Editing a minibinder against a Vibrio DUF2750 protein

The starting design is a helical minibinder of 93 residues, set against a DUF2750 domain-containing protein from an unclassified Vibrio. All structures and binding outcomes here are computed predictions, not laboratory measurements.

Target sequence: MTKLTSDIEANLQLFITDTKKTKIVWGLRNSEEDWLACDSSEFENSEVMPFWSNKEDAAIHNVEEWAEFEICEIPLDVFVEDWLITLAEDGVLAGINWNASLEGKELEPSDLAKLFL

Starting binder: MKIKDLKKILFENYLKKAPKEDRELAKKLYEKYPIYINNMALAAAYAKYKKKNGIKEFISFRKLKNDPKFQKLAQKYFDKVMERLKKEAKAAQ

Structure prediction before any mutation:
């Protein structure tokens, strides 16, 4: 059962609270080991990589045109210490708990990392 | 051209090919789900483009938007997403 709604700020807060409990972040990766990347809806000429706090919320998206992507877990410490740093170096935003319509927050990796301090 | 210009072209091309009786539904679907449609299509096209061209590293959509090969992939996936949503909407009526 998905917990994500049209309330984008609540979905962001859910990401923070749930990943702190589970210590797991979920993403989408294909067999070529490419992680799913989208064009930013908020920022011109920026890419965004989406992540979810709950497996089921990521799983609603690995269908249809995205069926080649698999749901993959990332340990929270690896996410904060490695992933967010790498995304910042590449100028890629983090998309957080996008709902079924792929709507949600897009954050600078450094801003997201601050929420785990 | 900008990515937002490519997105407009993809939709306009889809509309030109669509049967006249379907154009109003297509416009309503795109107005309601523009982020979904564009992300589903462009992210799929991006992944396919990298695979076809052996690209292993990250590459910006900015570098791809004017490439005719990428544009053809984007159009293919855009049309596929639109047709899927149209089919689902008609089935729900």
């Amino acid at each position: 059962m998905t917990k994500l709604t049209s309330d984008i700020e609540a979905n962001l807060q859910l990401f923070i609270t749930d990943t702190k409990k589970t210590k797991i972040v979920w993403g989408l990766r294909n067999s070529e080991e490419d992680w799913l990347a989208c064009d930013s809806s908020e920022f011109e000429n920026s890419e965004v990589m989406p992540f979810w706090s709950n497996k089921e919320d990521a799983a609603i998206h690995n269908v249809e045109e995205w069926a080649e992507f698999e749901i993959c877990e990332i340990p929270l410490d690896v996410f904060v210490e490695d992933w967010l740093i790498t995304l910042a170096e590449d100028g890629v935003l983090a998309g957080i708990n996008w709902n079924a319509s792929l709507e949600g927050k897009e954050l600078e990796p450094s801003d997201l990392a601050k929420l785990f301090l | 051209m900008k990515i937002k210009d490519l997105k407009k072209i993809l939709f306009e091309n889809y509309l030109k090919k669509a049967p006249k009786e379907d154009r109003e539904l297509a416009k309503k679907l795109y107005e309601k789900y523009p982020i979904y449609i564009n992300n589903m299509a462009l992210a799929a096209a991006y992944a396919k483009y990298k695979k076809k061209n052996g690209i292993k590293e990250f590459i910006s959509f900015r570098k791809l938007k004017n490439d005719p090969k990428f544009q053809k992939l984007a159009q293919k996936y855009f049309d596929k997403v639109m047709e899927r949503l149209k089919k689902e909407a008609k089935a729900a009526q």

The binder lies across an acidic surface made mostly of loops. Its third helix supplies the middle of the interface, with Met40 against target Glu65, Trp66 and Leu102. On one side, binder Phe58, Ser60 and Phe61 gather around target Glu47. On the other, the fifth helix meets target Glu64 and Glu65.

What does N39Q+F58K do? Predicted affinity is far lower. In the starting design, binder Asn39 in the third helix touches target Cys38, and the loop residue Phe58 covers target Glu47 and Val92. The variant cannot be placed reliably, so the effect of the longer amide cannot be separated from that of trading a ring for a charge.

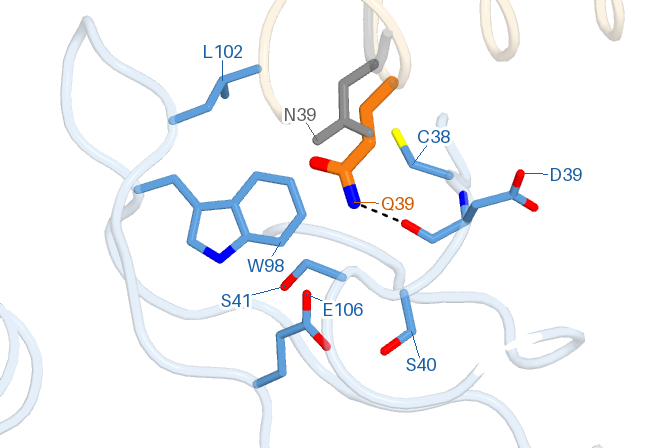
N39Q, with the old side chain in gray, the new one in orange and target residues, including Cys38, Trp98 and Glu106, in blue. In every panel, a dashed line is a polar contact in that particular model; the text follows the consensus of the predictions, so the two can differ.

How does A44M+K50R fare? This step is expected to reduce affinity sharply, and it yields no dependable binding position. Beforehand, binder Ala44 rests against target Glu65 and binder Lys50 forms a salt bridge with target Asp34. Arginine keeps the charge while methionine adds considerable bulk, so crowding along the third helix is plausible, though neither edit is tested alone.

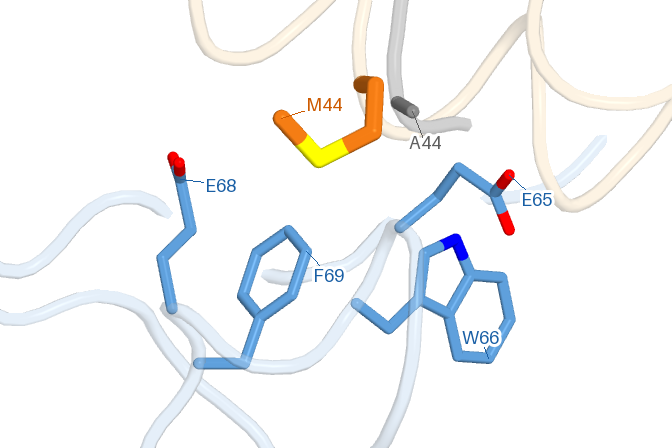
A44M beside target Glu65, Trp66, Glu68 and Phe69.

What follows from A47V+K56E? Predicted affinity falls steeply. Binder Ala47 originally meets target Phe69, while Lys56, in the following binder loop, pairs with target Glu32. Valine may crowd the ring, and glutamate may turn attraction into repulsion, but the variant's placement is too uncertain to confirm either.

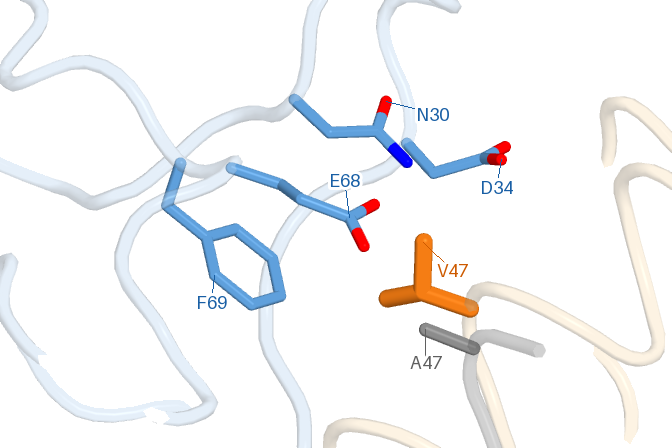
A47V near target Asn30, Asp34, Glu68 and Phe69.

What about I35L+R84K? The pair gives much lower predicted affinity and no trustworthy arrangement on the target. Binder Ile35 had touched target Ser41 and Leu102, and Arg84 in the fifth helix had formed salt bridges with target Glu64 and Glu65. Both edits preserve chemical class, suggesting that shape or reach matters in at least one place.

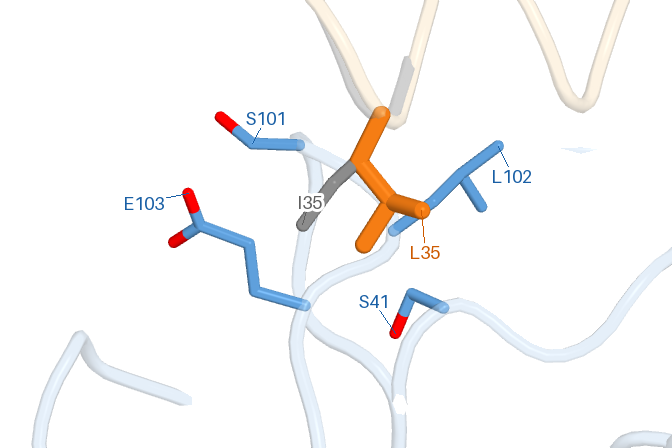
I35L, overlaid on the earlier design's pose, near target Ser41, Ser101 and Leu102.

How does the design respond to V81I? A large loss of affinity is predicted. Binder Val81 sits in the fifth helix against target Glu65, and with isoleucine the complex is no longer modelled reliably. The side chain grows by just one carbon, so space here may be tight.

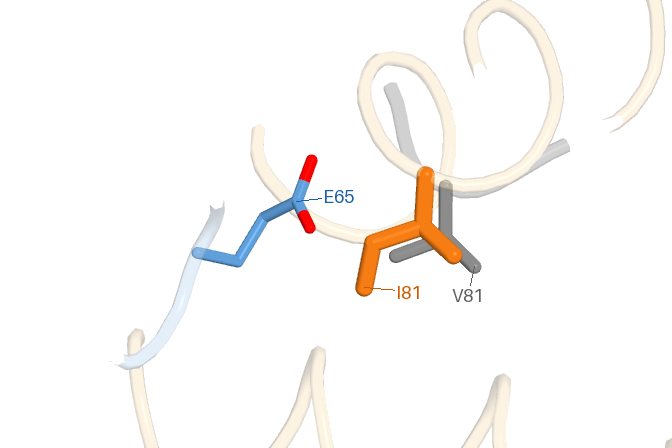
V81I next to target Glu65.

What happens with Y36L? Predicted affinity is much lower. Binder Tyr36 lies against target Ser101 and Leu102, and leucine keeps the same neighbours. The broad aromatic ring may cover this loop better, but the contacts do not explain the loss.

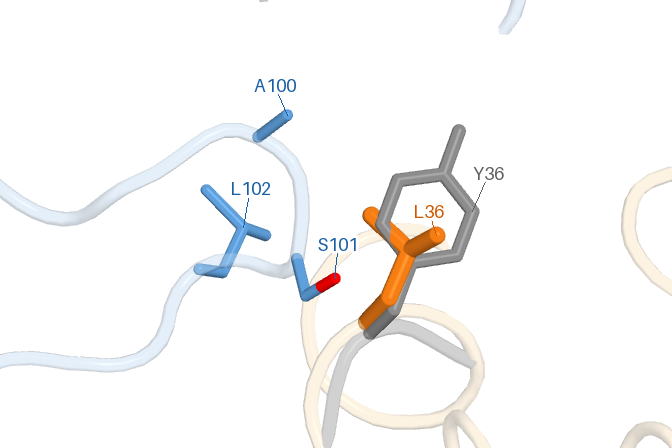
Y36L alongside target Ala100, Ser101 and Leu102.

Where does I3R+M40A take the design? It is expected to reduce affinity greatly. Binder Ile3 in the first helix touches target Asp39, whereas arginine finds no lasting partner. Binder Ala40 keeps a backbone hydrogen bond to target Trp66 but gives up methionine's packing against Glu65, Trp66 and Leu102. Binder Tyr77 also leaves target Glu65. Lost packing is a likely cause, though each edit's share is unknown.

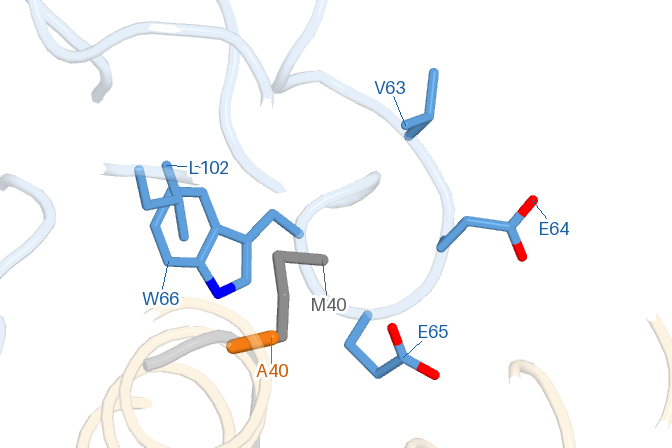
M40A among target Glu65, Trp66 and Leu102.

What does M40L bring? Predicted affinity drops a long way, and the binder's position becomes uncertain. Leucine is hydrophobic like methionine, but shorter and branched. Taken with the alanine variant, this suggests that the space by target Trp66 and Leu102 suits a long, flexible chain.

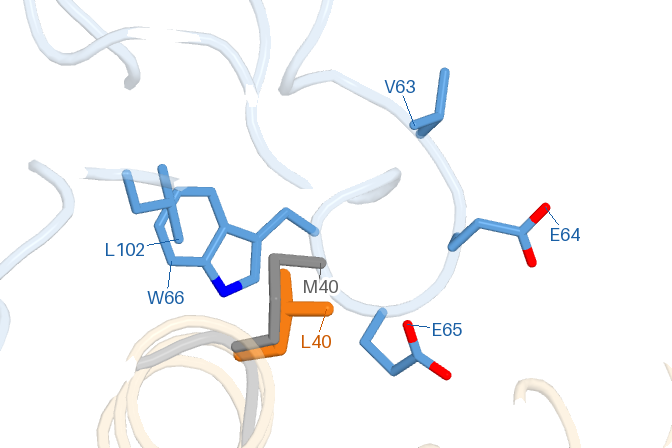
M40L with target Val63, Glu65, Trp66 and Leu102.

How does F58M+K80S compare? Predicted affinity is higher, and this variant replaces the starting design as the current lead. Binder Met58 keeps phenylalanine's contact with target Val92 and lies against Ala37 instead of Glu47, a more nonpolar setting. In the fifth helix, Lys80 only grazed target Glu65, whereas Ser80 nestles against it and makes a hydrogen bond. Binder Val81 gains a backbone hydrogen bond to the same glutamate. Either edit, or both, could account for the gain.

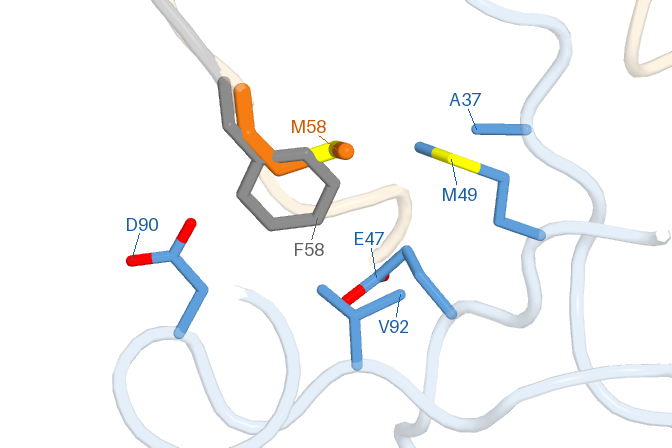
F58M near target Ala37, Glu47 and Val92.

What does V81N do to the current lead? It lowers predicted affinity severely, leaving no reliable pose. Binder Val81 had both packed against target Glu65 and made a backbone hydrogen bond with it. Since polar asparagine and larger isoleucine both fare poorly, the position seems to prefer a compact nonpolar group.

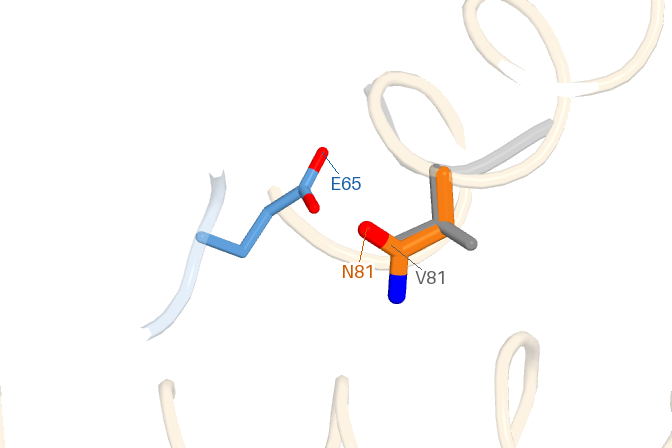
V81N, overlaid on the earlier design's pose, beside target Glu65.

What comes of N39D+F61Y? Predicted affinity is far lower, and the modelled complex is uncertain. In the current lead, binder Asn39 touches target Cys38, and Phe61 in the fourth helix fits against target Cys38, Asp39 and Glu47. A new negative charge may be repelled by this acidic patch, and tyrosine's hydroxyl may lack room.

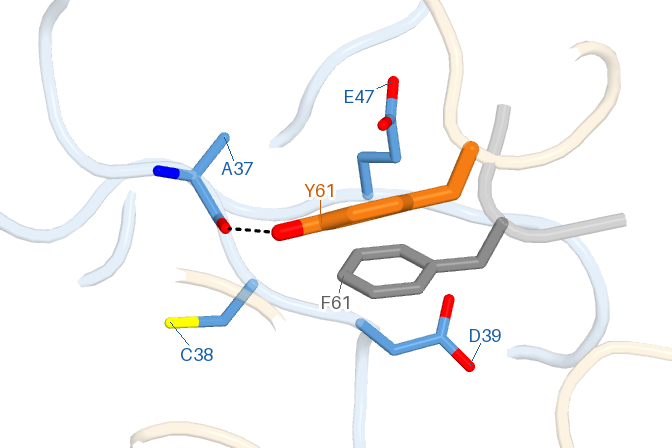
F61Y with target Ala37, Cys38, Asp39 and Glu47.

And N39D+I59M? This step is also expected to reduce affinity heavily, with no settled placement. Binder Ile59 is a loop residue that only brushes target Glu47. Suspicion falls on the aspartate introduced near target Cys38, which is shared with the previous step, but neither variant isolates it.

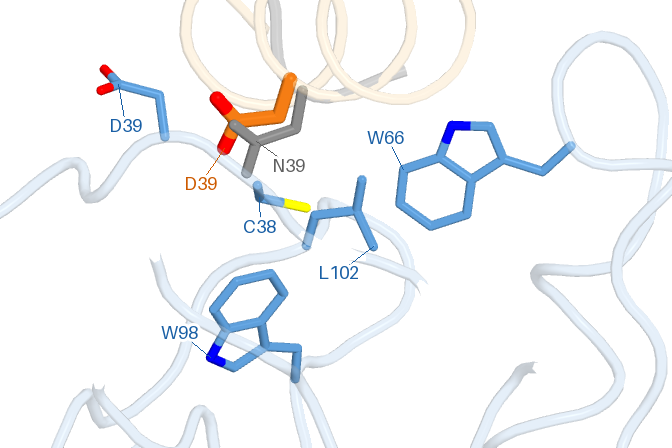
N39D, overlaid on the earlier design's pose, near target Cys38, Asp39, Trp98 and Leu102.

What is the effect of Y46F? Predicted affinity is lower. Binder Tyr46 in the third helix makes only glancing contact with target Ala37, as phenylalanine does with Ala37 and Glu47. However, binder Met58 loses its packing against target Ala37 and Val92, so removing the hydroxyl may act indirectly through that loop.

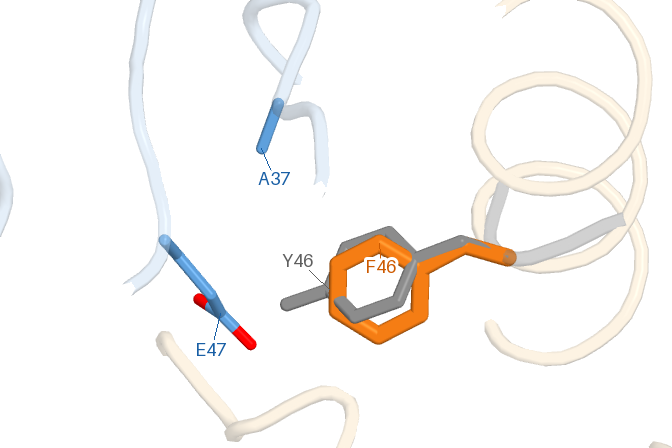
Y46F beside target Ala37 and Glu47.

How does S60T turn out? It is expected to reduce affinity. Binder Ser60, just before the fourth helix, makes a hydrogen bond to target Glu47, which threonine merely leans against. The salt bridge from binder Lys2 to target Glu44 also disappears. The added methyl may disturb the local fit.

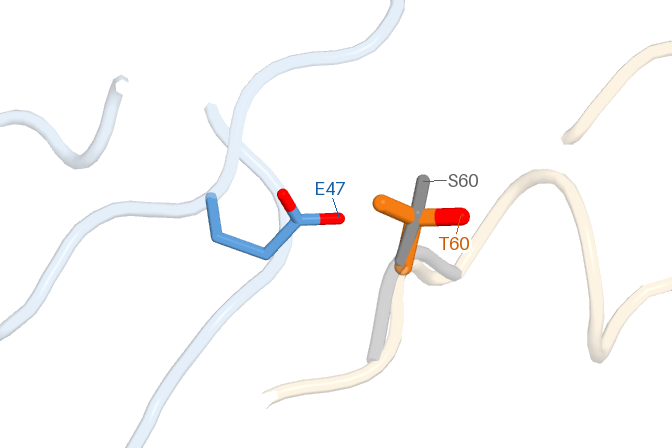
S60T next to target Glu47.

What changes with N39K? Predicted affinity is far higher, and the edit joins F58M+K80S in the current lead. Where asparagine only touched target Cys38, binder Lys39 forms a salt bridge with target Glu106 and hydrogen bonds to target Ser41 and the backbone of target Asp39. It also lies along target Trp98 and Leu102. Lysine probably fits because it combines a long nonpolar stem with a positive tip, which asparagine, glutamine and aspartate cannot offer.

Elsewhere, binder Lys2 and Ile3 settle against target Glu44, with Ile3 adding a backbone hydrogen bond. The gain comes despite the loss of the binder's Lys2 salt bridge, its Ser60 hydrogen bond and the contact between its Met58 and target Ala37.

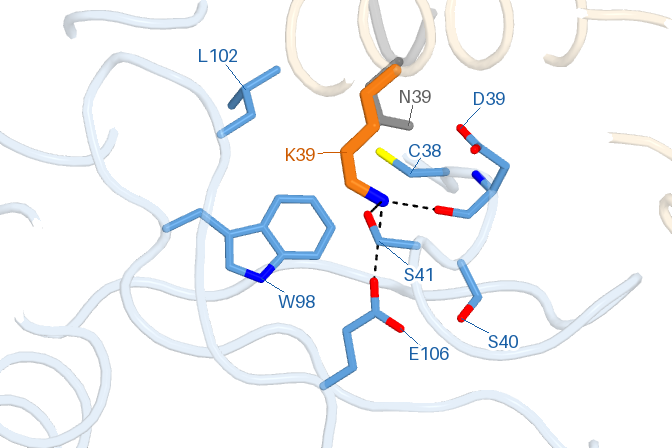
N39K among target Asp39, Ser41, Trp98, Leu102 and Glu106.

What if S80K restores the original lysine? Predicted affinity is about the same, and the current lead keeps serine. Lysine scarcely reaches target Glu65, which loses its hydrogen bonds with binder positions 80 and 81 and its contact with binder Tyr77. Binder Glu88 also comes close to the like-charged target Glu64. The lost contacts therefore appear dispensable, at least with binder Lys39 present.

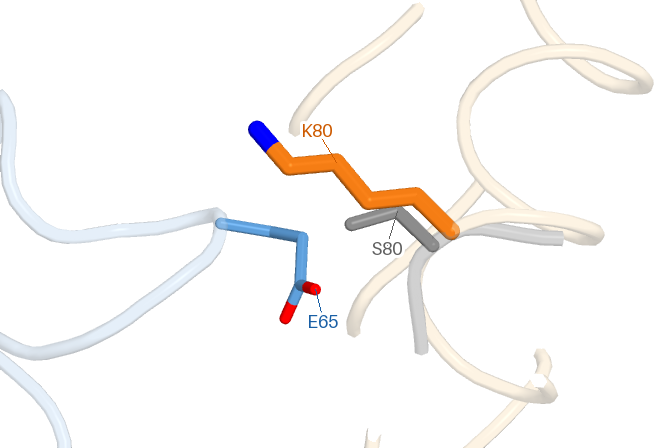
S80K beside target Glu65.

What does Y46F do in this newer background? It leaves predicted affinity essentially unchanged and is not carried forward. Either ring now rests against target Ala37. Binder Lys39 and Ala43 gain contact with target Cys38 and Leu36 respectively, and binder Ser60 regains its hydrogen bond. Meanwhile, binder Met58 leaves target Glu47, and binder Lys65 loses a salt bridge to target Glu44. These shifts may cancel, and the edit's cost seems to depend on its surroundings.

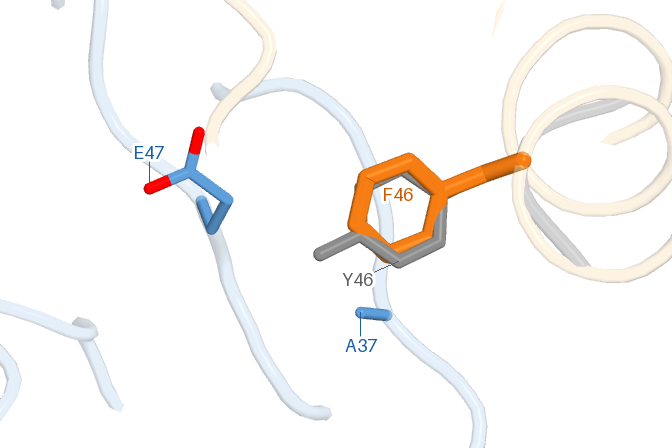
Y46F with target Ala37 and Glu47.

The best design overall carries N39K+F58M+K80S. Its interface is confidently modelled, and its predicted affinity is far higher than that of the starting design.

Final binder: MKIKDLKKILFENYLKKAPKEDRELAKKLYEKYPIYINKMALAAAYAKYKKKNGIKEMISFRKLKNDPKFQKLAQKYFDSVMERLKKEAKAAQ

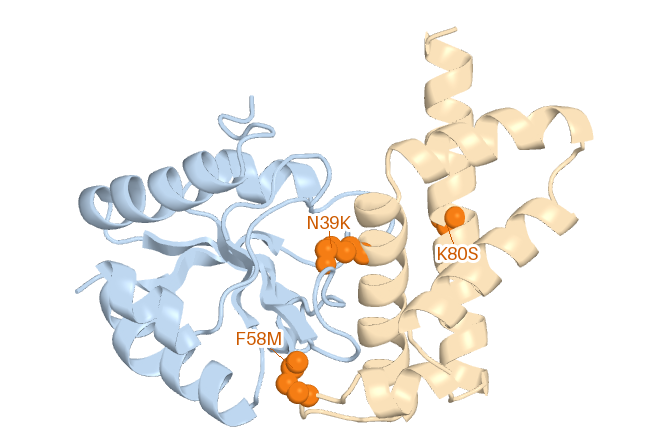
The whole final complex, with the target in pale blue, the binder in pale orange and the side chains changed by N39K+F58M+K80S as orange spheres.

What does this target want from a binder? The predictions favor long, unbranched side chains at the centre of the third helix: lysine at binder position 39, reaching along target Trp98 and Leu102 to Glu106, and methionine at 40, against target Trp66 and Leu102. They also favor keeping binder Tyr36 by target Ser101, a compact Val81 by target Glu65 and a small Ser60 by target Glu47. Binder Met58 and Ser80 help as a pair, although the serine later appears optional, and tyrosine is the safer choice at binder position 46.

The predictions argue against leucine at binder positions 36 and 40, threonine at 60, and a larger or polar residue at 81. More tentatively, since the evidence comes from paired edits, they favor keeping binder Ala44, Ala47, Phe61 and Arg84, and adding no negative charge opposite this acidic surface. Even conservative swaps can cost a great deal of predicted affinity here, so shape deserves as much attention as charge.